# Nanobody variants against a stress-response A/B barrel protein

Target, Stress-response A/B barrel domain-containing protein: MIKHIVMWKLKENDKDNDKFENAKTIKNKLESLNGVIPEIKYIEVGVNSEKFENNYDVVLVSEFDSFEDLDIYQKHPEHVKVGKFVKSVAEIRTAVDYEF

Starting nanobody, numbered sequentially along the chain: QVQLVESGGGVVQPGRSLRLSCAASGFTFRDNQMGWYRQAPGKQRELVASIMPKSDYTYYADSVKGRFTISRDNSKNTMYLQMNSLKPEDTAVYYCAKIAPERRPRGENVWGQGTQVTVSS

Modelled complex:
Amino acid sequence: MIKHIVMWKLKENDKDNDKFENAKTIKNKLESLNGVIPEIKYIEVGVNSEKFENNYDVVLVSEFDSFEDLDIYQKHPEHVKVGKFVKSVAEIRTAVDYEF
Amino acid sequence: QVQLVESGGGVVQPGRSLRLSCAASGFTFRDNQMGWYRQAPGKQRELVASIMPKSDYTYYADSVKGRFTISRDNSKNTMYLQMNSLKPEDTAVYYCAKIAPERRPRGENVWGQGTQVTVSS
Repeated sequence: MIKHIVMWKLKENDKDNDKFENAKTIKNKLESLNGVIPEIKYIEVGVNSEKFENNYDVVLVSEFDSFEDLDIYQKHPEHVKVGKFVKSVAEIRTAVDYEF
Repeated sequence: QVQLVESGGGVVQPGRSLRLSCAASGFTFRDNQMGWYRQAPGKQRELVASIMPKSDYTYYADSVKGRFTISRDNSKNTMYLQMNSLKPEDTAVYYCAKIAPERRPRGENVWGQGTQVTVSS
């Protein structure tokens, strides 16, 4: 199986951005892909506790049967729509993909 | 045991409306993602709409967005699909589903028996 882990640092609060609300929106949008993209075998999105301001803001933890299924997920039209929203509110993205 | 019972299907003319209901029992309804799937003859079953537990965040397939509305009443353990501006291409058997959780332990979707919706002149 493949573990796909992604973390984001979000844009800071201003009149156009609410970092905490954007984090919750990312969580809702990504987790709603359950039942939409059958290749997803596990999906969980965590929002960083507000106590820890130097941490990243959002984490995706997901699992797939293969790197091919991960690629299908990443290219899925519904995932692409979510990715556009994430790009609009995120500053930094980092990822680790590994077999387990 | 989980039970899902759909109702509200029928035959209607294009442009008309139907409201589907799904009565649920045997699980904690408010804690589960629920959805409506449909299957037209010769086609694969497709997710039409879903509603997340707690947040009530909704997903809609592009083909129904703006015309269909999913909702739930946790006090009645009932999910609904309001289908407006129906088109012939909406003709299908509609299934209520308890969608397999996105966390462990992950199971399988649980399905109702389905209710037929036919949109024709």

All structures and outcomes here were computed predictions, and none was tested by experiment.

Trial 1. p.Met52Leu with p.Tyr57Gln: a far worse predicted binder than the starting design, which remained the reference. In CDR2, Met52 had rested on target Glu31 and Ser32, and Tyr57 on Asn28, Lys29 and Ser32 of the same helix. The variant could not be placed reliably, and neither change could be blamed alone.

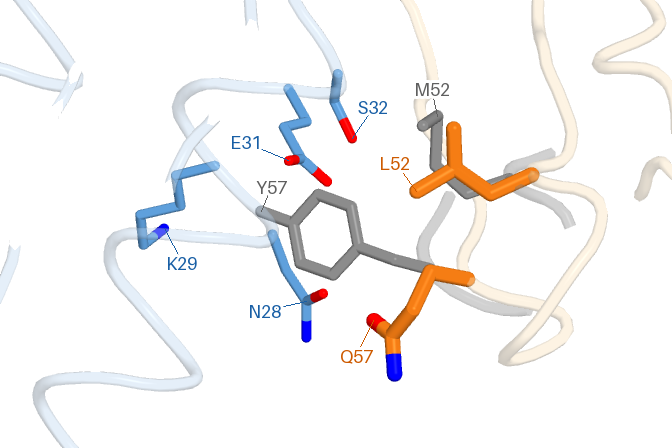
p.Met52Leu and p.Tyr57Gln, with old side chains in gray, new ones in orange, and target Asn28, Lys29, Glu31 and Ser32 in blue. Each close-up shows one of several predicted models, with close polar atoms joined by dashes; the text goes by what most predictions agree on, which may be fewer bonds.

Trial 2. p.Gln33Glu was assessed, and the computed verdict was a large loss. Gln33 in CDR1 had hydrogen-bonded to both the backbone and side chain of target Asn34. No dependable pose emerged, perhaps because glutamate has a similar shape but adds a charge and lacks the amide's hydrogen-bond donor.

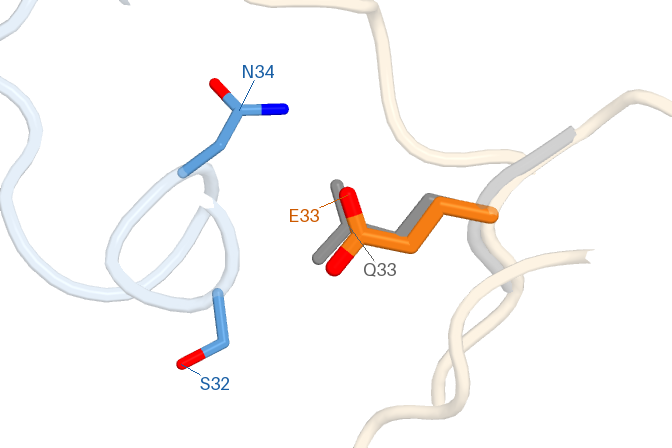
p.Gln33Glu laid onto the reference pose, beside target Ser32 and Asn34.

Trial 3. With p.Pro101Arg applied, predicted binding was enhanced, and the variant became the reference. In CDR3, proline had grazed target Asn34, and arginine only brushed Asn34, Lys41 and Tyr42. Binder Glu102, however, left target Asn34, Ile43 and the like-charged Glu31 for Tyr42, while binder Arg103 gained packing and a backbone hydrogen bond with target Lys41. Removing the rigid proline may have let the loop settle more favorably.

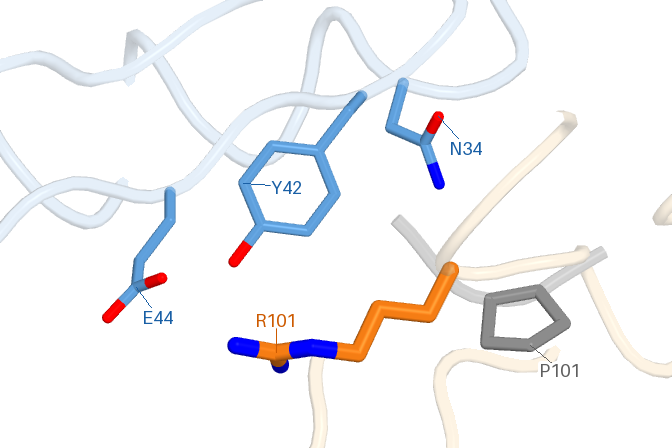
p.Pro101Arg with target Asn34, Tyr42 and Glu44.

Trial 4. According to the prediction, p.Ser50Pro, p.Tyr59Trp and p.Arg104Ser made the binder worse at holding the target. In CDR2, position 50 traded a light touch on target Ser32 for packing on Val36, and Trp59 kept tyrosine's contacts with target Val36 and Glu78. In CDR3, Ser104 lost target Met1 and the Glu63 salt bridge, which binder Arg106 took over. Binder Tyr57 also slipped off target Asn28 and Lys29, possibly adding to the loss.

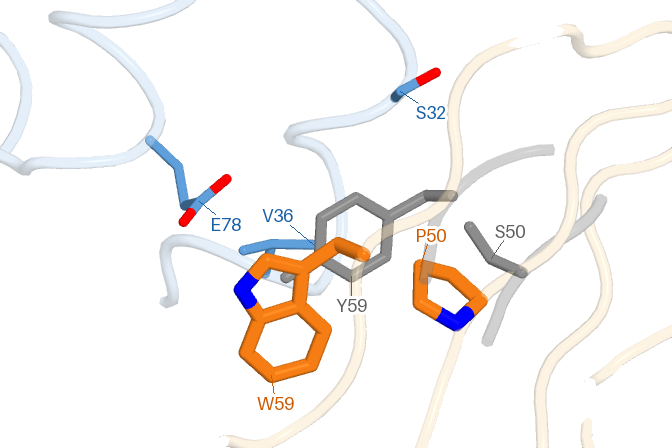
p.Ser50Pro and p.Tyr59Trp with target Ser32, Val36 and Glu78.

Trial 5. Next to the reference, the variant with p.Tyr57Gln and p.Arg103Tyr was predicted to bind worse. Gln57 kept target Asn28 and Lys29 but lost Ser32. Position 103 exchanged target Asn34 and Lys41 for hydrogen bonds to Lys3 and Glu63 and packing against Tyr42. Binder Arg101 gained a salt bridge to target Glu31, while framework Asp62 lost one to target Lys81. The new contacts apparently did not repay the old.

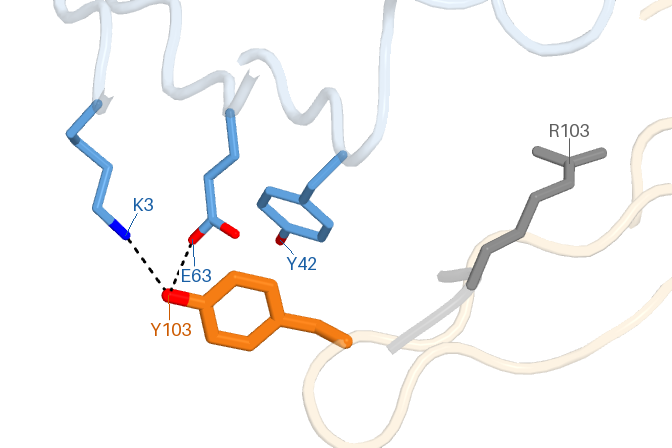
p.Arg103Tyr with target Lys3, Tyr42 and Glu63, the reference binder laid onto the new pose.

Trial 6. p.Ser50Val with p.Arg104His: a worse binder in the prediction. Valine, like serine, only skimmed target Ser32. His104 lay against target Met1 and Lys41 but, being shorter and mostly neutral, did not reproduce arginine's salt bridge to Glu63. That may have mattered, although neither change was tested alone.

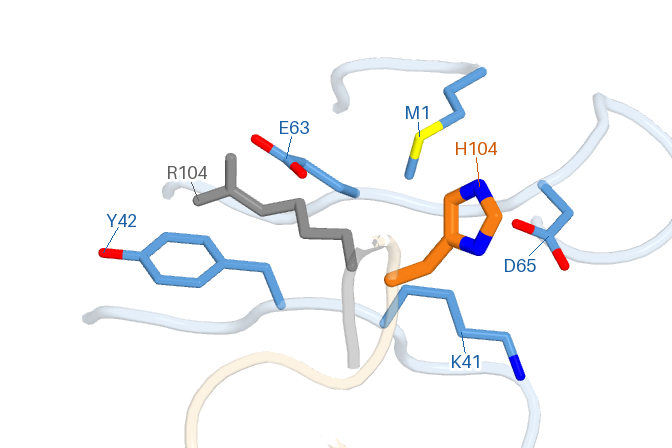
p.Arg104His with target Met1, Lys41, Tyr42 and Glu63.

Trial 7. p.Tyr57Val was assessed alone, and the predicted verdict was a large loss. Where tyrosine had covered target Asn28, Lys29 and Ser32, valine reached only Asn28, and binder Asp62 lost its salt bridge to target Lys81. A broad aromatic ring probably spanned this helical surface better than a short branched side chain could.

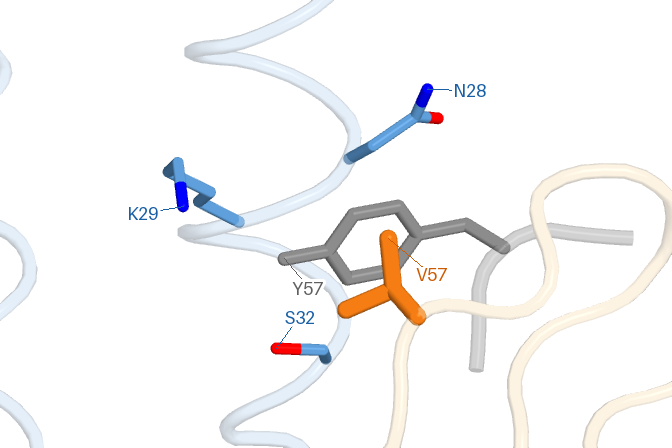
p.Tyr57Val with target Asn28, Lys29 and Ser32.

Trial 8. With p.Met52Tyr and p.Tyr57Gln applied, expected binding was greatly reduced. The original pair had covered the target helix between Asn28 and Ser32, and the variant gave no trustworthy pose. A bulky ring replacing flexible methionine may have compounded the removal of Tyr57.

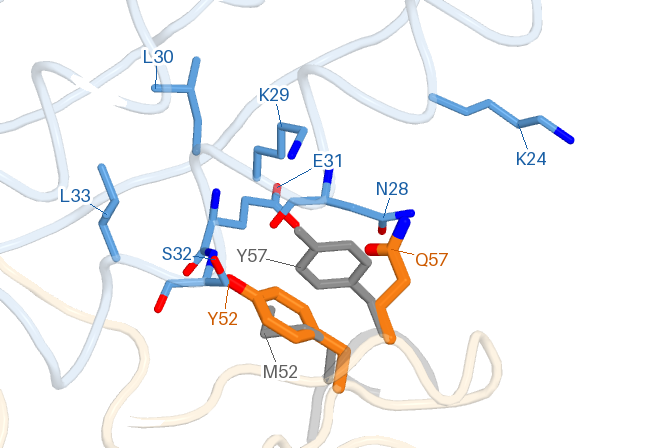
p.Met52Tyr and p.Tyr57Gln laid onto the reference pose, near target Asn28, Lys29, Glu31 and Ser32.

Trial 9. According to the prediction, p.Ile99Gln and p.Arg103Trp made the binder far worse at holding the target. In CDR3, Ile99 had leaned on target Asn34, and Arg103 had hydrogen-bonded to Asn34 and Lys41. Added polarity at 99 or bulk at 103 could have disturbed this patch, but the pose was too uncertain to tell.

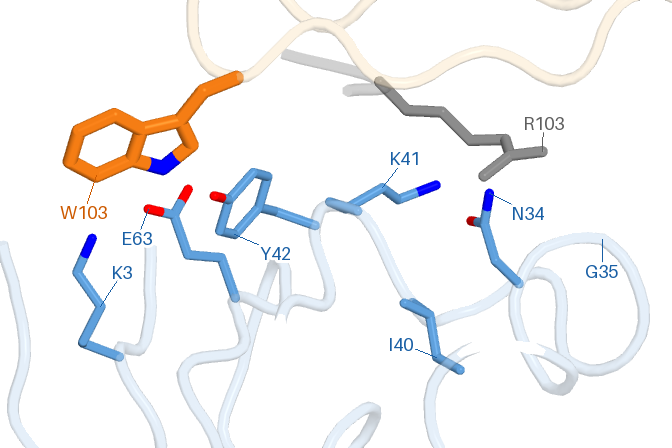
p.Arg103Trp laid onto the reference pose, near target Asn34, Lys41, Tyr42 and Glu63.

Trial 10. Next to the reference, the variant with p.Met52Asn, p.Arg103Tyr and p.Arg104Ile was modelled to bind far worse. The replaced residues had contacted target Glu31 and Ser32, Asn34 and Lys41, and Met1 and Glu63, respectively. With three patches altered and no credible pose, the cause stayed unresolved.

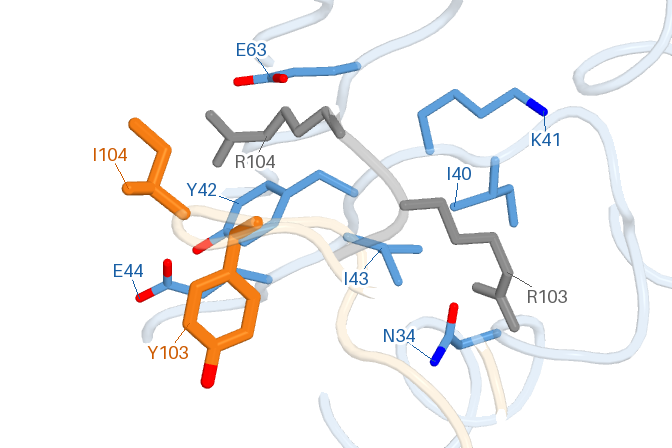
p.Arg103Tyr and p.Arg104Ile laid onto the reference pose, near target Asn34, Lys41, Tyr42 and Glu63.

Trial 11. p.Ser55Phe, p.Arg101Ala and p.Arg103Gly: a far worse predicted binder. In CDR2, Phe55 replaced serine's hydrogen bond to target Asn28 with a glancing contact. Ala101 lost arginine's light contacts, and Gly103 gave up target Asn34 and Lys41, merely brushing Tyr42. Shedding hydrogen bonds in both loops plausibly caused the drop.

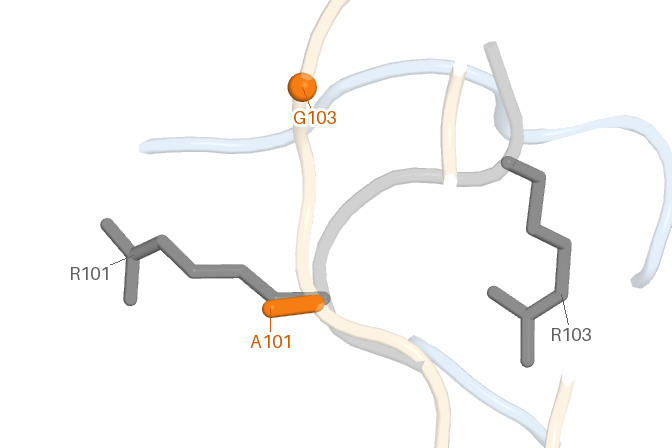
p.Arg101Ala and p.Arg103Gly, the reference binder laid onto the new pose, with no target residue near enough to draw.

Trial 12. p.Tyr57Thr and p.Arg103His were assessed together, and the computed verdict was a loss. His103 preserved arginine's contacts with target Asn34 and Lys41, whereas the small Thr57 lost target Lys29 and only grazed Asn28 and Ser32. This suggested the missing ring as the cause, though binder Ile99 also left target Asn34.

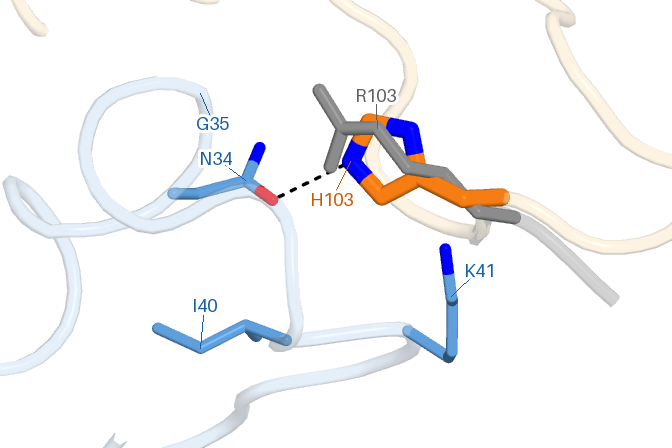
p.Arg103His with target Asn34, Gly35, Ile40 and Lys41.

Trial 13. With p.Gln33Leu, p.Ile99Val and p.Glu102Ile applied, predicted binding was sharply reduced. Gln33 and Ile99 had both engaged target Asn34, and Glu102 had rested on target Tyr42. No reliable pose was found. Leucine's inability to make glutamine's hydrogen bonds was one possible cause.

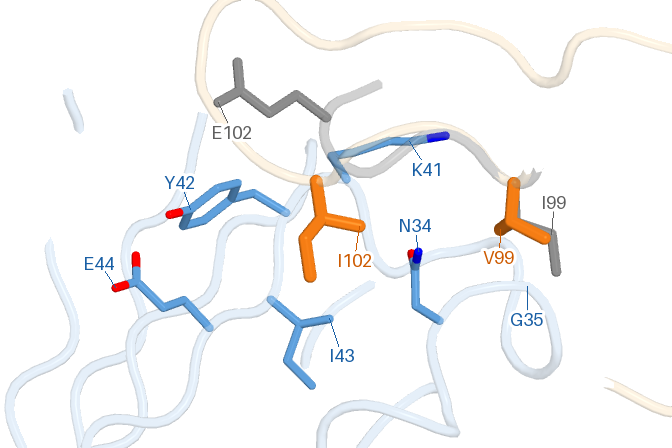
p.Ile99Val and p.Glu102Ile laid onto the reference pose, near target Asn34, Gly35 and Tyr42.

Trial 14. According to the prediction, p.Ser55Thr, p.Tyr57Val and p.Arg104Gly made the binder worse at holding the target. Thr55 lost the hydrogen bond to target Asn28, the only residue Val57 still reached. Gly104 made no lasting contact, and binder Arg106 bridged to target Glu63 instead. The loss was milder than with p.Tyr57Val alone, so the accompanying changes may have partly compensated.

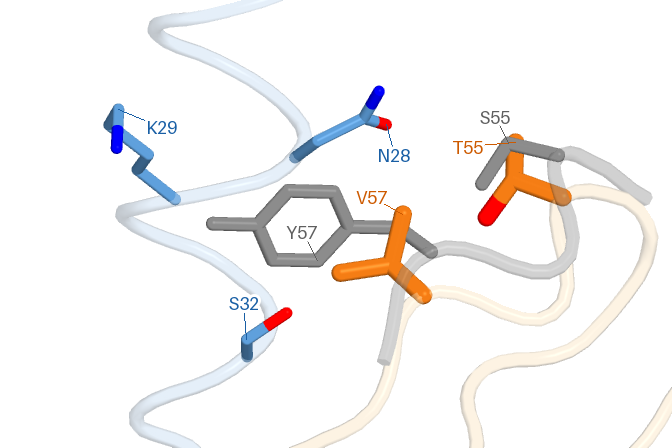
p.Ser55Thr and p.Tyr57Val with target Asn28, Lys29 and Ser32.

Trial 15. Next to the reference, the p.Ser55Glu variant was expected to bind worse. Serine's hydrogen bond to target Asn28 disappeared, glutamate found no stable partner, and binder Arg104 came off target Met1. A small hydroxyl seemed to suit this position better than a long, charged side chain.

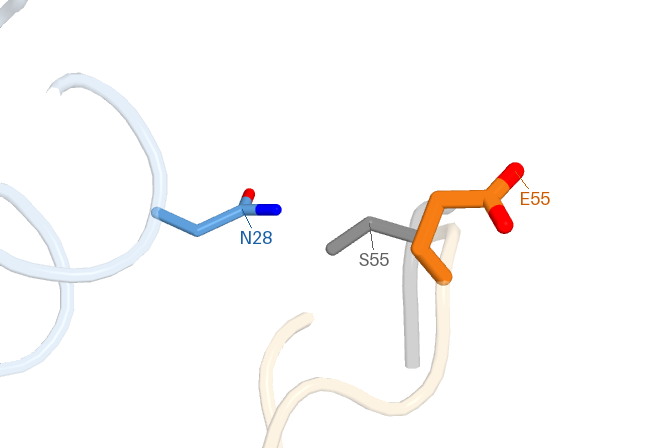
p.Ser55Glu with target Asn28.

Trial 16. p.Arg104Gly with p.Pro105Gly: a better predicted binder, and the new reference. Gly104 replaced arginine's packing and salt bridge with a backbone hydrogen bond to target Glu63. Gly105 lightly met target Met1, Lys41 and Glu63, where proline had made no persistent contact. Binder Arg101 gained a hydrogen bond to the target Ile43 backbone and settled against Tyr42, as did binder Arg103, which left target Lys41. Two adjacent glycines may have given CDR3 the flexibility to refit.

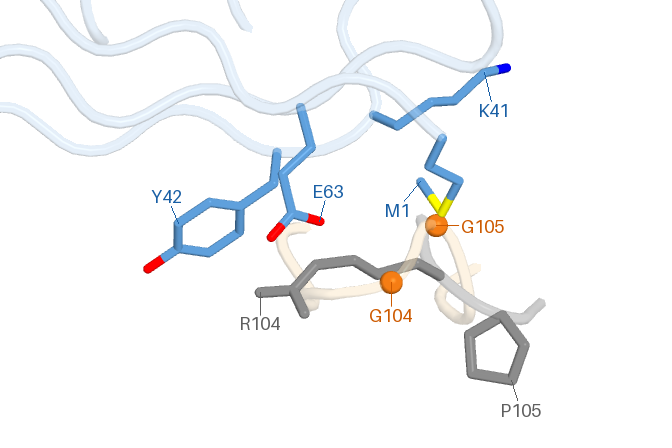
p.Arg104Gly and p.Pro105Gly with target Met1, Lys41, Tyr42 and Glu63.

Trial 17. p.Met52Leu, p.Arg103Pro and p.Gly104Tyr were assessed, and the predicted verdict was a gain, so all were kept. Leu52 lay against target Asn28 and Glu31 rather than Glu31 and Ser32. Pro103 stayed on target Tyr42 but gave up a salt bridge to Glu44. Tyr104 retained the backbone bond to target Glu63 and added packing against Phe100. That aromatic contact may have helped, although no change was isolated. Leucine's acceptance here hinted that the loss in trial 1 depended on p.Tyr57Gln or the different CDR3.

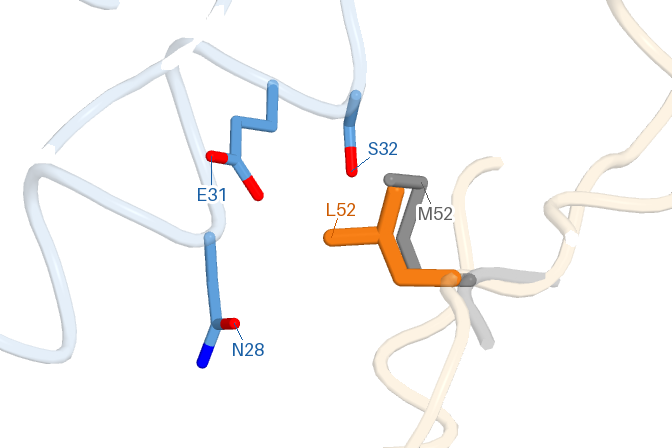
p.Met52Leu with target Asn28, Glu31 and Ser32.

The trial 17 variant was the best overall and was predicted to bind far better than the start, with a confidently modelled interface. It carried p.Met52Leu, p.Pro101Arg, p.Arg103Pro, p.Arg104Tyr and p.Pro105Gly.

Final nanobody: QVQLVESGGGVVQPGRSLRLSCAASGFTFRDNQMGWYRQAPGKQRELVASILPKSDYTYYADSVKGRFTISRDNSKNTMYLQMNSLKPEDTAVYYCAKIAREPYGRGENVWGQGTQVTVSS

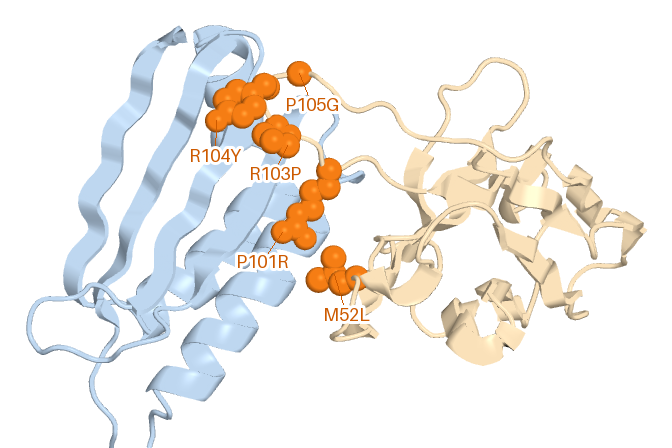
The final complex, with the target in pale blue, the binder in pale orange and side chains that differ from the start as orange spheres.

Along the target helix from Asn28 to Ser32, the predictions favored a binder with a broad ring at Tyr57, a small hydroxyl at Ser55, and leucine or methionine at 52. Around target Asn34, they favored the amide of binder Gln33, supported by nonpolar Ile99 and the Ala100 backbone. Binder Leu47 and Tyr59 covered target Val36, and binder Asp62 paired with target Lys81, though none was tested alone.

In CDR3, the predictions favored Arg101, which ultimately reached target Glu31, Tyr42 and Ile43. They also favored the combination of Pro103 against target Tyr42, aromatic Tyr104 against target Phe100 with its backbone bonded to Glu63, and flexible Gly105. Arginines at 103 and 104 were dispensable in that setting. The clearest things to avoid were glutamate at binder position 33 or 55 and a smaller side chain at 57, since every variant lacking Tyr57 was predicted to bind worse.